Side-chain swaps in a nanobody designed against a DUF4399 domain-containing protein

Target sequence: MTPSTSRRWLAAAACVGLFAAAGAARADGVSFVEPKDGATVSSPVHVKFAVDGMTVAPAGTTTPGTGHHHLLIDSGPLPKGEVVPANDKSLHYGKGQTEADVPLPPGDHTLTAQFADGAHRSDGPDWAQTVTVHVK

Starting nanobody (VHH) sequence: DVQLQESGGGLVQAGGSLRLSCAASGSIDSLQLMGWWRQAPGKEREFVARIAKNAPPLLADSVKGRFTISIDSAENTLALQMNRLKPEDTAVYYCFAFDGDTYWGQGTQVTVSS

Co-folded model of the target and the binder:
């Protein structure tokens, strides 16, 4: 009696390593709940912010890990420590507001949510998000 | 809270002029932004003009060269000077302001007859 030697070893070596994904950290940072990137919207545009890893507080608050949102229209994130400008394309939500209706003229705009400390200093690009919208 | 009250609307012939005013209940120096929007019958509200400290005024392309926006700090009012009016300018004109919250006035009717 001779044993049959047909043994097929096809190891699908797709090592799906669960690299730390089991405890998937929510990324710290700032995001738009609304509008979505690439959205077509009417003016006034409804804007809603979220932040993870810091706490929203009014301007002037010195507590570490707190800040407030600025909306930069047609400009990108600011370097850490830079004072956020005060003008018609740089709106600050210094009472700790996390949503508003923003009048924008028709056309394509970028919107950057920038988190900043109580002295209006940018927390840097890691604490910002830019979306593009098409305003009808 | 800031309350806004528009005035100066009315009926005008094409080619004519009107001056709109917007009175604010608090100091306009505390506002980041003020401006004007308008809504024609059956249309969505559209941008007309805005003004902020330390920035040039911004006007919609359809009104550039005809409209001027200004602030009178002494009277605590926002103004819109509208020249060479066209029937297409017929709308309710709304004042708005921003200080972290957005405020709207009740609107004033502008009617431009041909």
């Amino acid at each position: 009696m001779t044993p049959s030697t047909s043994r097929r070893w096809l190891a699908a070596a797709a090592c799906v390593g669960l690299f730390a994904a089991a405890g998937a950290a929510r990324a710290d940072g700032v995001s738009f709940v609304e509008p979505k990137d690439g959205a077509t919207v009417s003016s006034p545009v409804h804007v809603k912010f979220a932040v993870d890893g810091m706490t929203v507080a009014p301007a002037g608050t010195t507590t570490p890990g707190t800040g407030h949102h600025h909306l930069l229209i047609d400009s990108g994130p600011l370097p850490k420590g830079e004072v956020v400008p005060a003008n018609d394309k740089s709106l600050h939500y210094g009472k700790g507001q996390t949503e508003a209706d923003v009048p924008l003229p028709p056309g394509d705009h970028t919107l950057t949510a920038q988190f900043a400390d109580g002295a209006h200093r940018s927390d840097g690009p890691d604490w910002a998000q830019t979306v593009t919208v098409h305003v009808k | 809270d800031v309350q806004l009250q528009e005035s100066g609307g009315g009926l005008v012939q094409a080619g004519g002029s009107l001056r709109l005013s917007c009175a604010a209940s608090g100091s306009i120096d505390s506002l980041q932004l003020m401006g004007w929007w308008r809504q024609a019958p059956g249309k969505e509200r559209e941008f007309v003009a805005r003004i902020a400290k330390n920035a040039p005024p911004l006007l919609a392309d359809s009104v550039k060269g005809r409209f001027t926006i200004s602030i009178d700090s002494a009277e605590n009012t926002l103004a819109l000077q509208m020249n060479r009016l066209k029937p297409e300018d017929t709308a309710v004109y709304y004042c708005f302001a921003f200080d972290g919250d957005t405020y709207w006035g009740q609107g004033t009717q502008v009617t431009v007859s041909s």

The site on the target comprises strand residues Leu91 to Tyr93 and Glu99 to Val102, together with loop residues Ser43, Pro44, Asn87, Asp88, Gln97 and Pro103 to Pro106. The binder's CDR1 and CDR2 loops meet the Asp88 and His92 region, CDR3 lies against the strands, and framework residues cover the patch around Pro103. Numbering is sequential along each chain and follows no antibody scheme.

All structures, and all judgments of whether a swap helps, harms or preserves binding, are computed rather than measured. Each mutant is made from and compared with the reference, the best design so far, which is initially the starting nanobody.

The first mutant carries G100L in CDR3, where the backbone of Gly100 hydrogen-bonds to target Gln97. The result is predicted to be a far looser binder than the reference. It cannot be placed on the target with confidence, so its contacts are unknown. Leucine may need room that the loop lacks, or disfavor a backbone shape open to glycine. The swap is dropped.

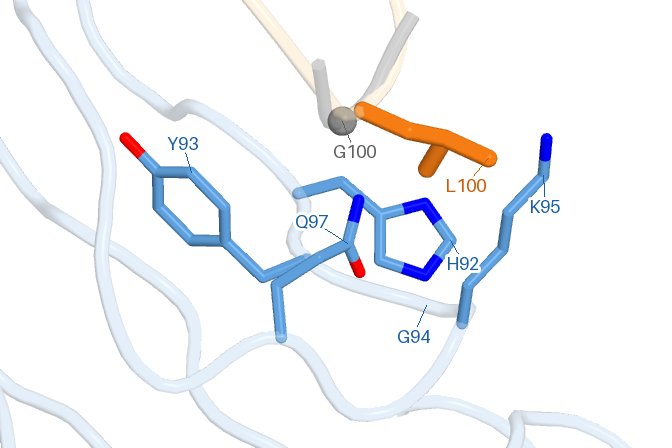
G100L beside target His92, Tyr93, Lys95 and Gln97, with the old side chain gray, the new one orange and target residues blue, as in all close-ups. Here and below, any dashes link polar atoms that lie close in one sampled model; the text counts only contacts that most of the models share.

The next mutant combines L33I in CDR1 with F98L in CDR3. Leu33 rests against target Asp88, and Phe98 against target Leu91 and Tyr93. Versus the reference, predicted binding is much weaker, and no reliable arrangement of the complex emerges. Losing a broad aromatic face could loosen the hydrophobic packing, while isoleucine branches closer to the backbone than leucine, but the two effects cannot be separated. Neither swap is kept.

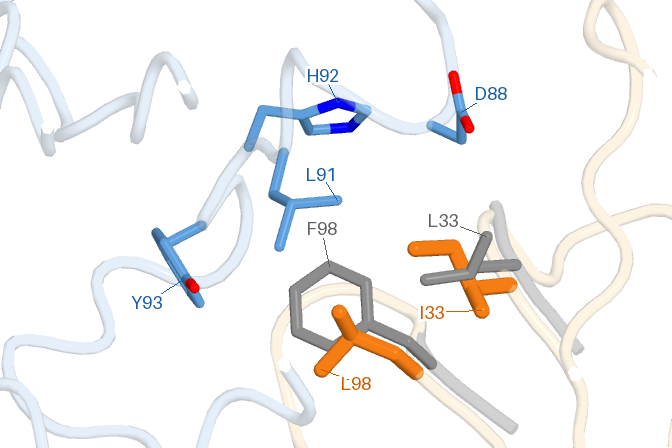
F98L and L33I with target Asp88, Leu91, His92 and Tyr93.

L58R and G100H together replace a CDR2 leucine that grazes target Pro105 and the glycine bonded to target Gln97. The expectation is that the pair greatly weakens binding, and the reference stands. The mutant's position on the target is uncertain. Bulk at binder position 100 is again a plausible cause, although the new charge at 58 may contribute.

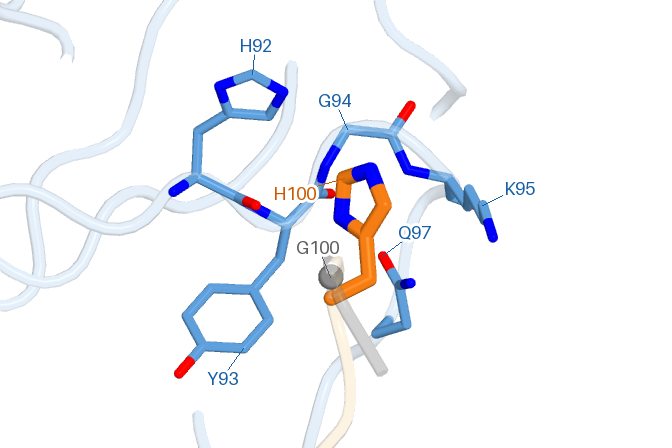
G100H, laid onto the reference pose, near target His92, Tyr93, Gly94 and Gln97.

D99W replaces the CDR3 aspartate that forms a salt bridge with target Lys95. Were the binder to take on this swap, the computed result would be a large loss of binding, so Asp99 stays. No dependable complex is obtained. Tryptophan both removes the charge and puts a large ring system into a short loop, and either could be responsible.

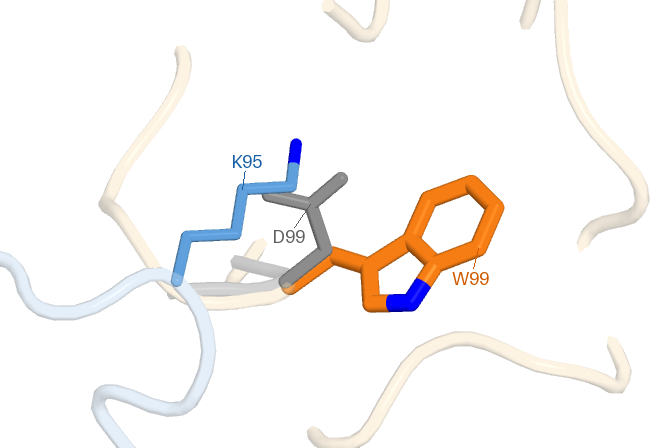
D99W next to target Lys95.

G100I returns to the glycine whose backbone bonds to target Gln97. With this swap on the binder, modelled binding is far below that of the reference, and glycine is retained. The binding geometry is unresolved. As with leucine, the likely difficulty is fitting a bulky, branched side chain into this part of CDR3.

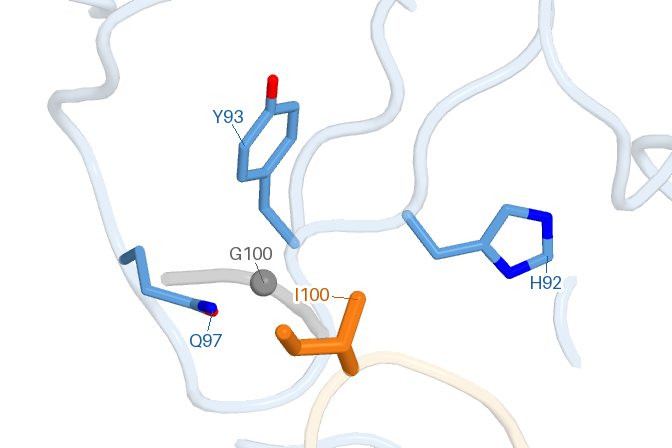
G100I with target His92, Tyr93 and Gln97.

R50H changes the CDR2 arginine that makes a salt bridge with target Asp88. The prediction here is that binding is sharply up, and this mutant becomes the reference. His50 both hydrogen-bonds to Asp88 and packs against it. Elsewhere, binder Thr102 gains contact with target Pro103, and binder Gly100 loses its bond to target Gln97. A compact polar ring may let the surfaces settle together better than a long arginine does, while still giving the carboxylate a partner. The Gln97 bond appears dispensable, suggesting that Gly100 matters more for its size or flexibility.

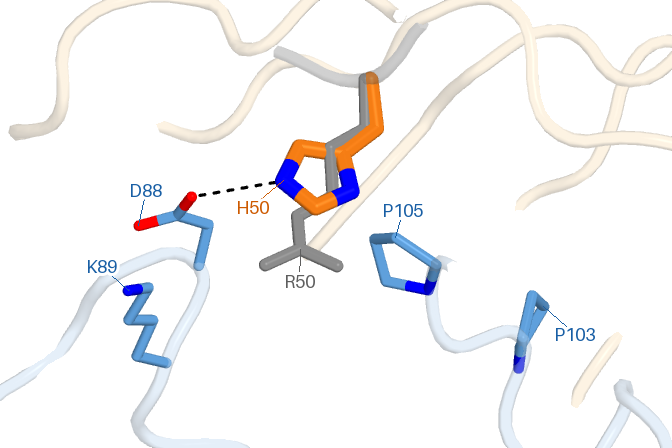
R50H among target Asp88, Lys89, Pro103 and Pro105.

H50Y and A52Q alter two CDR2 residues that lie against target Asp88, the histidine also hydrogen-bonding to it. The resulting nanobody is predicted to bind far more loosely than the reference and is set aside. Tyr50 contacts target Pro103 instead, while Gln52 stays against Asp88. Binder Leu33 also shifts from Asp88 to Pro103, which binder Thr102 no longer touches. Binder Trp37 trades target Leu104 for Pro44, and binder Leu58 meets target Pro105. The larger side chains seem to disturb the fit around Asp88, though neither can be blamed alone.

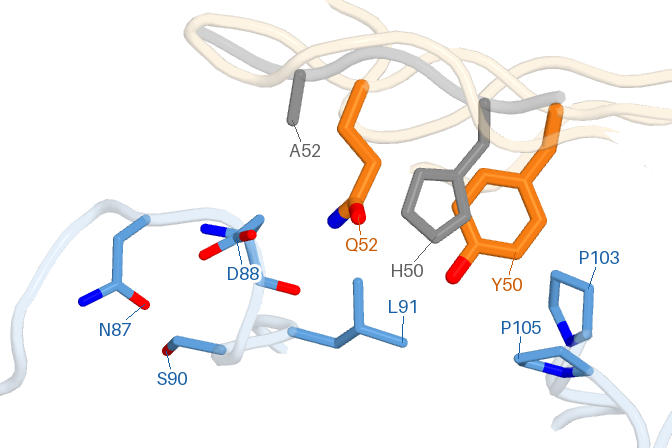
A52Q and H50Y with target Asn87, Asp88, Leu91, Pro103 and Pro105.

A52E changes only the small CDR2 alanine that sits against target Asp88. Compared with the reference, computed binding is much weaker, so alanine remains. There is no trustworthy model of the new contacts. Glutamate would bring both bulk and negative charge beside a target carboxylate, making crowding and repulsion reasonable explanations.

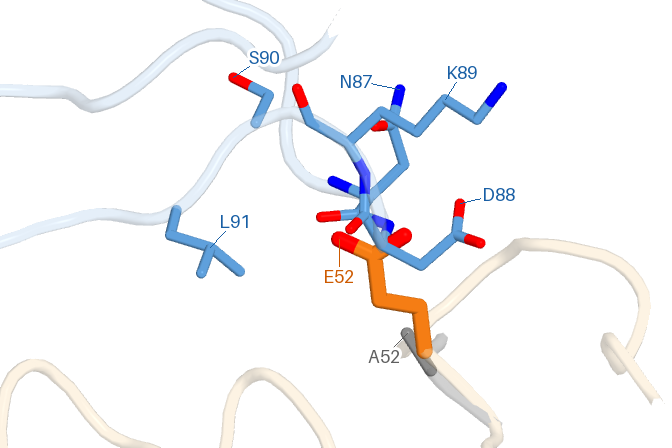
A52E, superimposed on the reference pose, beside target Asn87, Asp88 and Lys89.

F96R and F98L replace two CDR3 phenylalanines, the first lying on target Pro103 and the second on target Leu91 and Tyr93. The pair is expected to weaken binding severely and is not carried forward. The mutant finds no well-defined position on the target. Two rings are removed from largely nonpolar surfaces and a charge is introduced, which probably undermines the packing. Both mutants containing F98L have another swap, so its own cost is unknown.

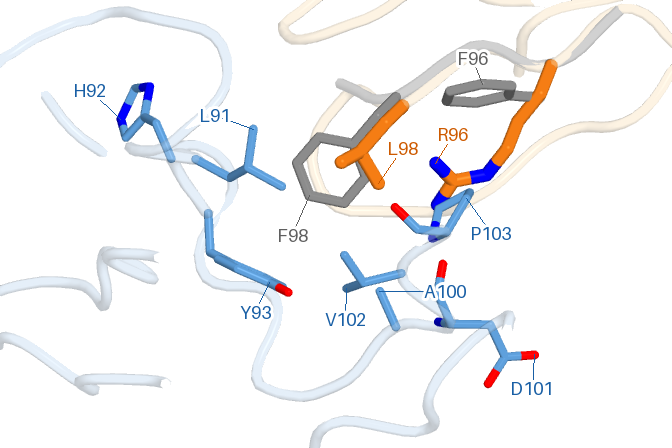
F96R and F98L, overlaid on the reference pose, with target Leu91, Tyr93, Val102 and Pro103.

Y103A trims a CDR3 tyrosine that only brushes target Lys95. Were the binder to adopt it, the predicted result would be better binding, and it joins R50H in the reference. Ala103 has no persistent contact with the target. Binder Gln32 gains a further hydrogen bond to target His92, while binder Asp99 loses its salt bridge to Lys95. The benefit is presumably indirect, perhaps a small resettling of the loops. It also suggests that the lost salt bridge alone does not explain the D99W result.

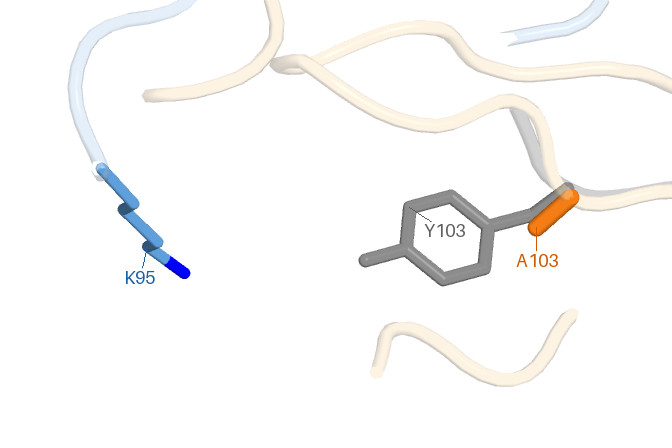
Y103A near target Lys95.

F98Y adds a hydroxyl to the CDR3 ring that lies against target Leu91 and Tyr93. With tyrosine on the binder, predicted binding falls far below the reference, and Phe98 is kept. No convincing placement is found. Since the ring is preserved, the likely inference is a snug, nonpolar site with no room or hydrogen-bond partner for the hydroxyl.

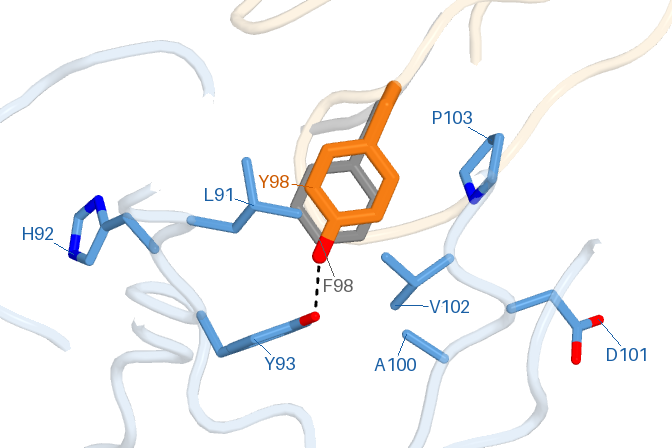
F98Y among target Leu91, Tyr93, Ala100 and Val102.

A55G in CDR2 is paired with D101E in CDR3. In the current reference, binder Ala55 contacts target Asp88, and binder Asp101 lightly touches target Gln97, Glu99 and Ala100. The computed call is that binding is up, and both swaps enter the reference. Gly55 makes no lasting target contact, and Glu101 only skims Gln97 and Ala100. Binder Ala52 gains contact with target Asn87, while binder Asn54 loses a hydrogen bond to the backbone of target Ala86. Glycine may let CDR2 settle differently, but the contacts do not clearly explain the gain or assign it to either swap.

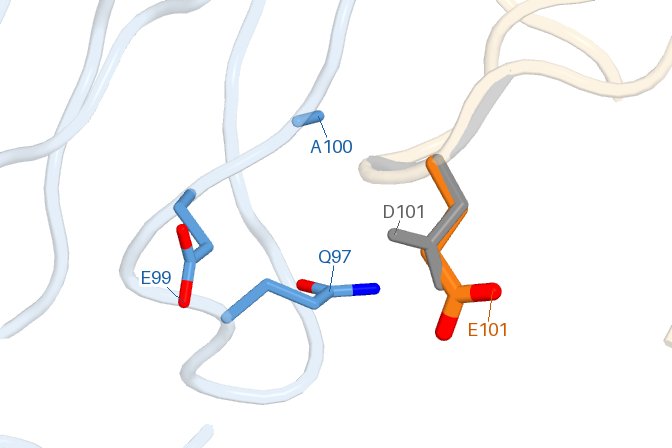
D101E with target Gln97, Glu99 and Ala100.

G100N puts a polar side chain on the CDR3 glycine, which now makes only glancing contact with target His92, Tyr93, Gln97, Glu99 and Ala100. This mutant is modelled as a looser binder than the reference and is dropped. Asn100 hydrogen-bonds to the backbone of target Gly94 and lies against Gln97. These added contacts apparently fail to repay the loss of glycine's small size or backbone freedom, in keeping with the other swaps here.

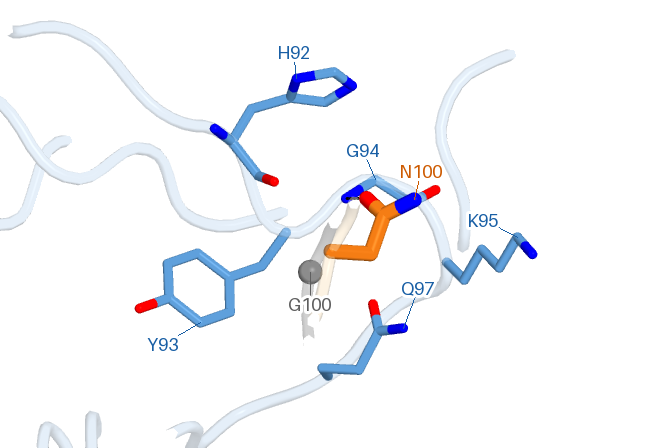
G100N beside target Tyr93, Gly94, Lys95 and Gln97.

F98S exchanges the CDR3 ring on target Leu91 and Tyr93 for a small polar group. Against the reference, predicted binding is far weaker, and the swap is rejected. The complex is too uncertain for contacts to be assigned. Serine probably leaves the hydrophobic surface uncovered, which together with F98Y points to a need for both the size and the nonpolar character of phenylalanine.

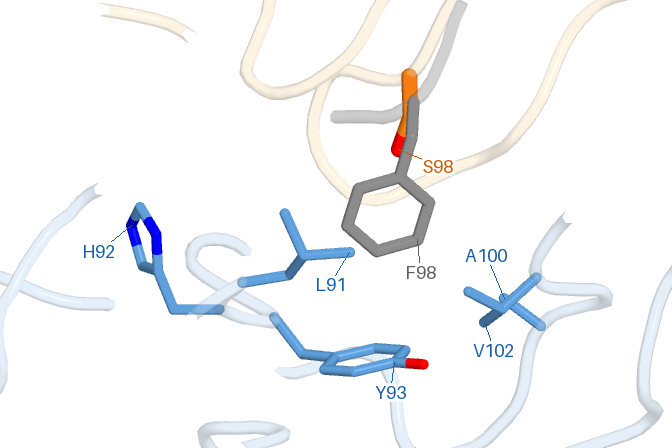
F98S, placed on the reference pose, with target Leu91, Tyr93, Ala100 and Val102.

L33H alters the CDR1 leucine, which now touches both Asp88 and Leu91 of the target. The swap is expected to weaken binding greatly, so leucine stays. No clear binding mode emerges. Although histidine suits Asp88 from binder position 50, a flat polar ring at 33 may be a poor partner for the aliphatic Leu91.

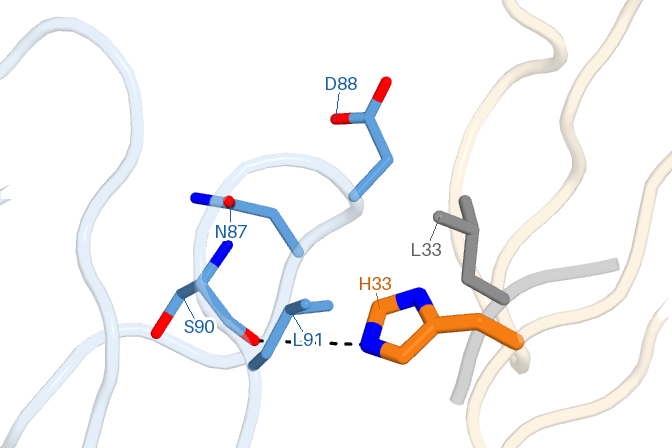
L33H near target Asn87, Asp88, Ser90 and Leu91.

F96Y adds a hydroxyl to the CDR3 phenylalanine resting on target Pro103. Taking on this swap would bring a predicted loss of binding, and the reference is unchanged. Tyr96 still rests on Pro103, so the contacts do not account for the difference. Partial burial of an unpaired hydroxyl is one possibility.

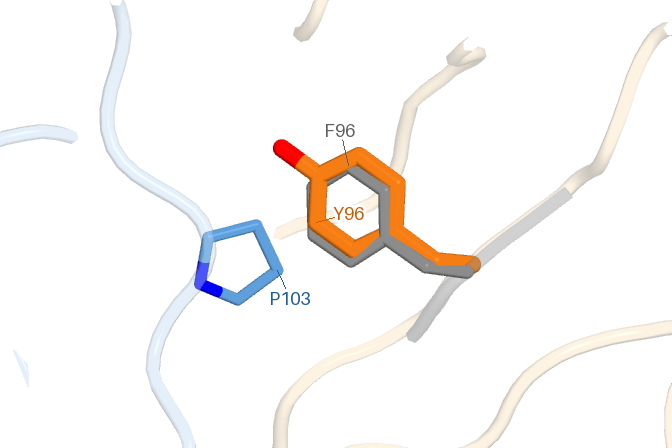
F96Y against target Pro103.

The best design overall carries R50H, A55G, D101E and Y103A. It is predicted to bind far better than the starting nanobody, and its interface is modelled with confidence.

Final sequence: DVQLQESGGGLVQAGGSLRLSCAASGSIDSLQLMGWWRQAPGKEREFVAHIAKNGPPLLADSVKGRFTISIDSAENTLALQMNRLKPEDTAVYYCFAFDGETAWGQGTQVTVSS

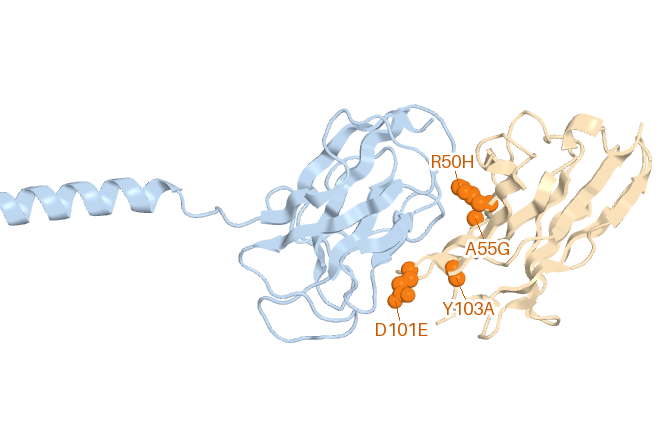
The whole final complex, with the target pale blue, the binder pale orange and the side chains that differ from the start as orange spheres.

The predictions favor a binder that covers this target's nonpolar surfaces with closely fitting hydrophobic side chains. Binder Phe98 lies on target Leu91 and Tyr93, binder Phe96 on target Pro103, and binder Leu33 on target Leu91 and Asp88. The framework aromatics Trp37, Phe47 and Trp104 extend this cover over the target's proline-containing loops, while binder Gln32 and Thr102 hydrogen-bond to the backbone at target His92 and Asp101, respectively. These framework and backbone-bonding positions were not varied, so their preferences are untested.

Around target Asp88, the predictions favor compact binder residues: a hydrogen-bonding histidine at 50 in preference to arginine, and alanine at 52. In CDR3 they favor glycine at 100 and alanine over tyrosine at 103, while Gly55 and Glu101 are supported only as a pair. The swaps to avoid on the binder are a hydroxyl on either interface phenylalanine of CDR3, serine at 98, histidine at 33, glutamate at 52, joint enlargement of 50 and 52, tryptophan at 99 and added bulk at 100. Overall, close fit appears to matter more to predicted binding than keeping a salt bridge or adding a hydrogen bond.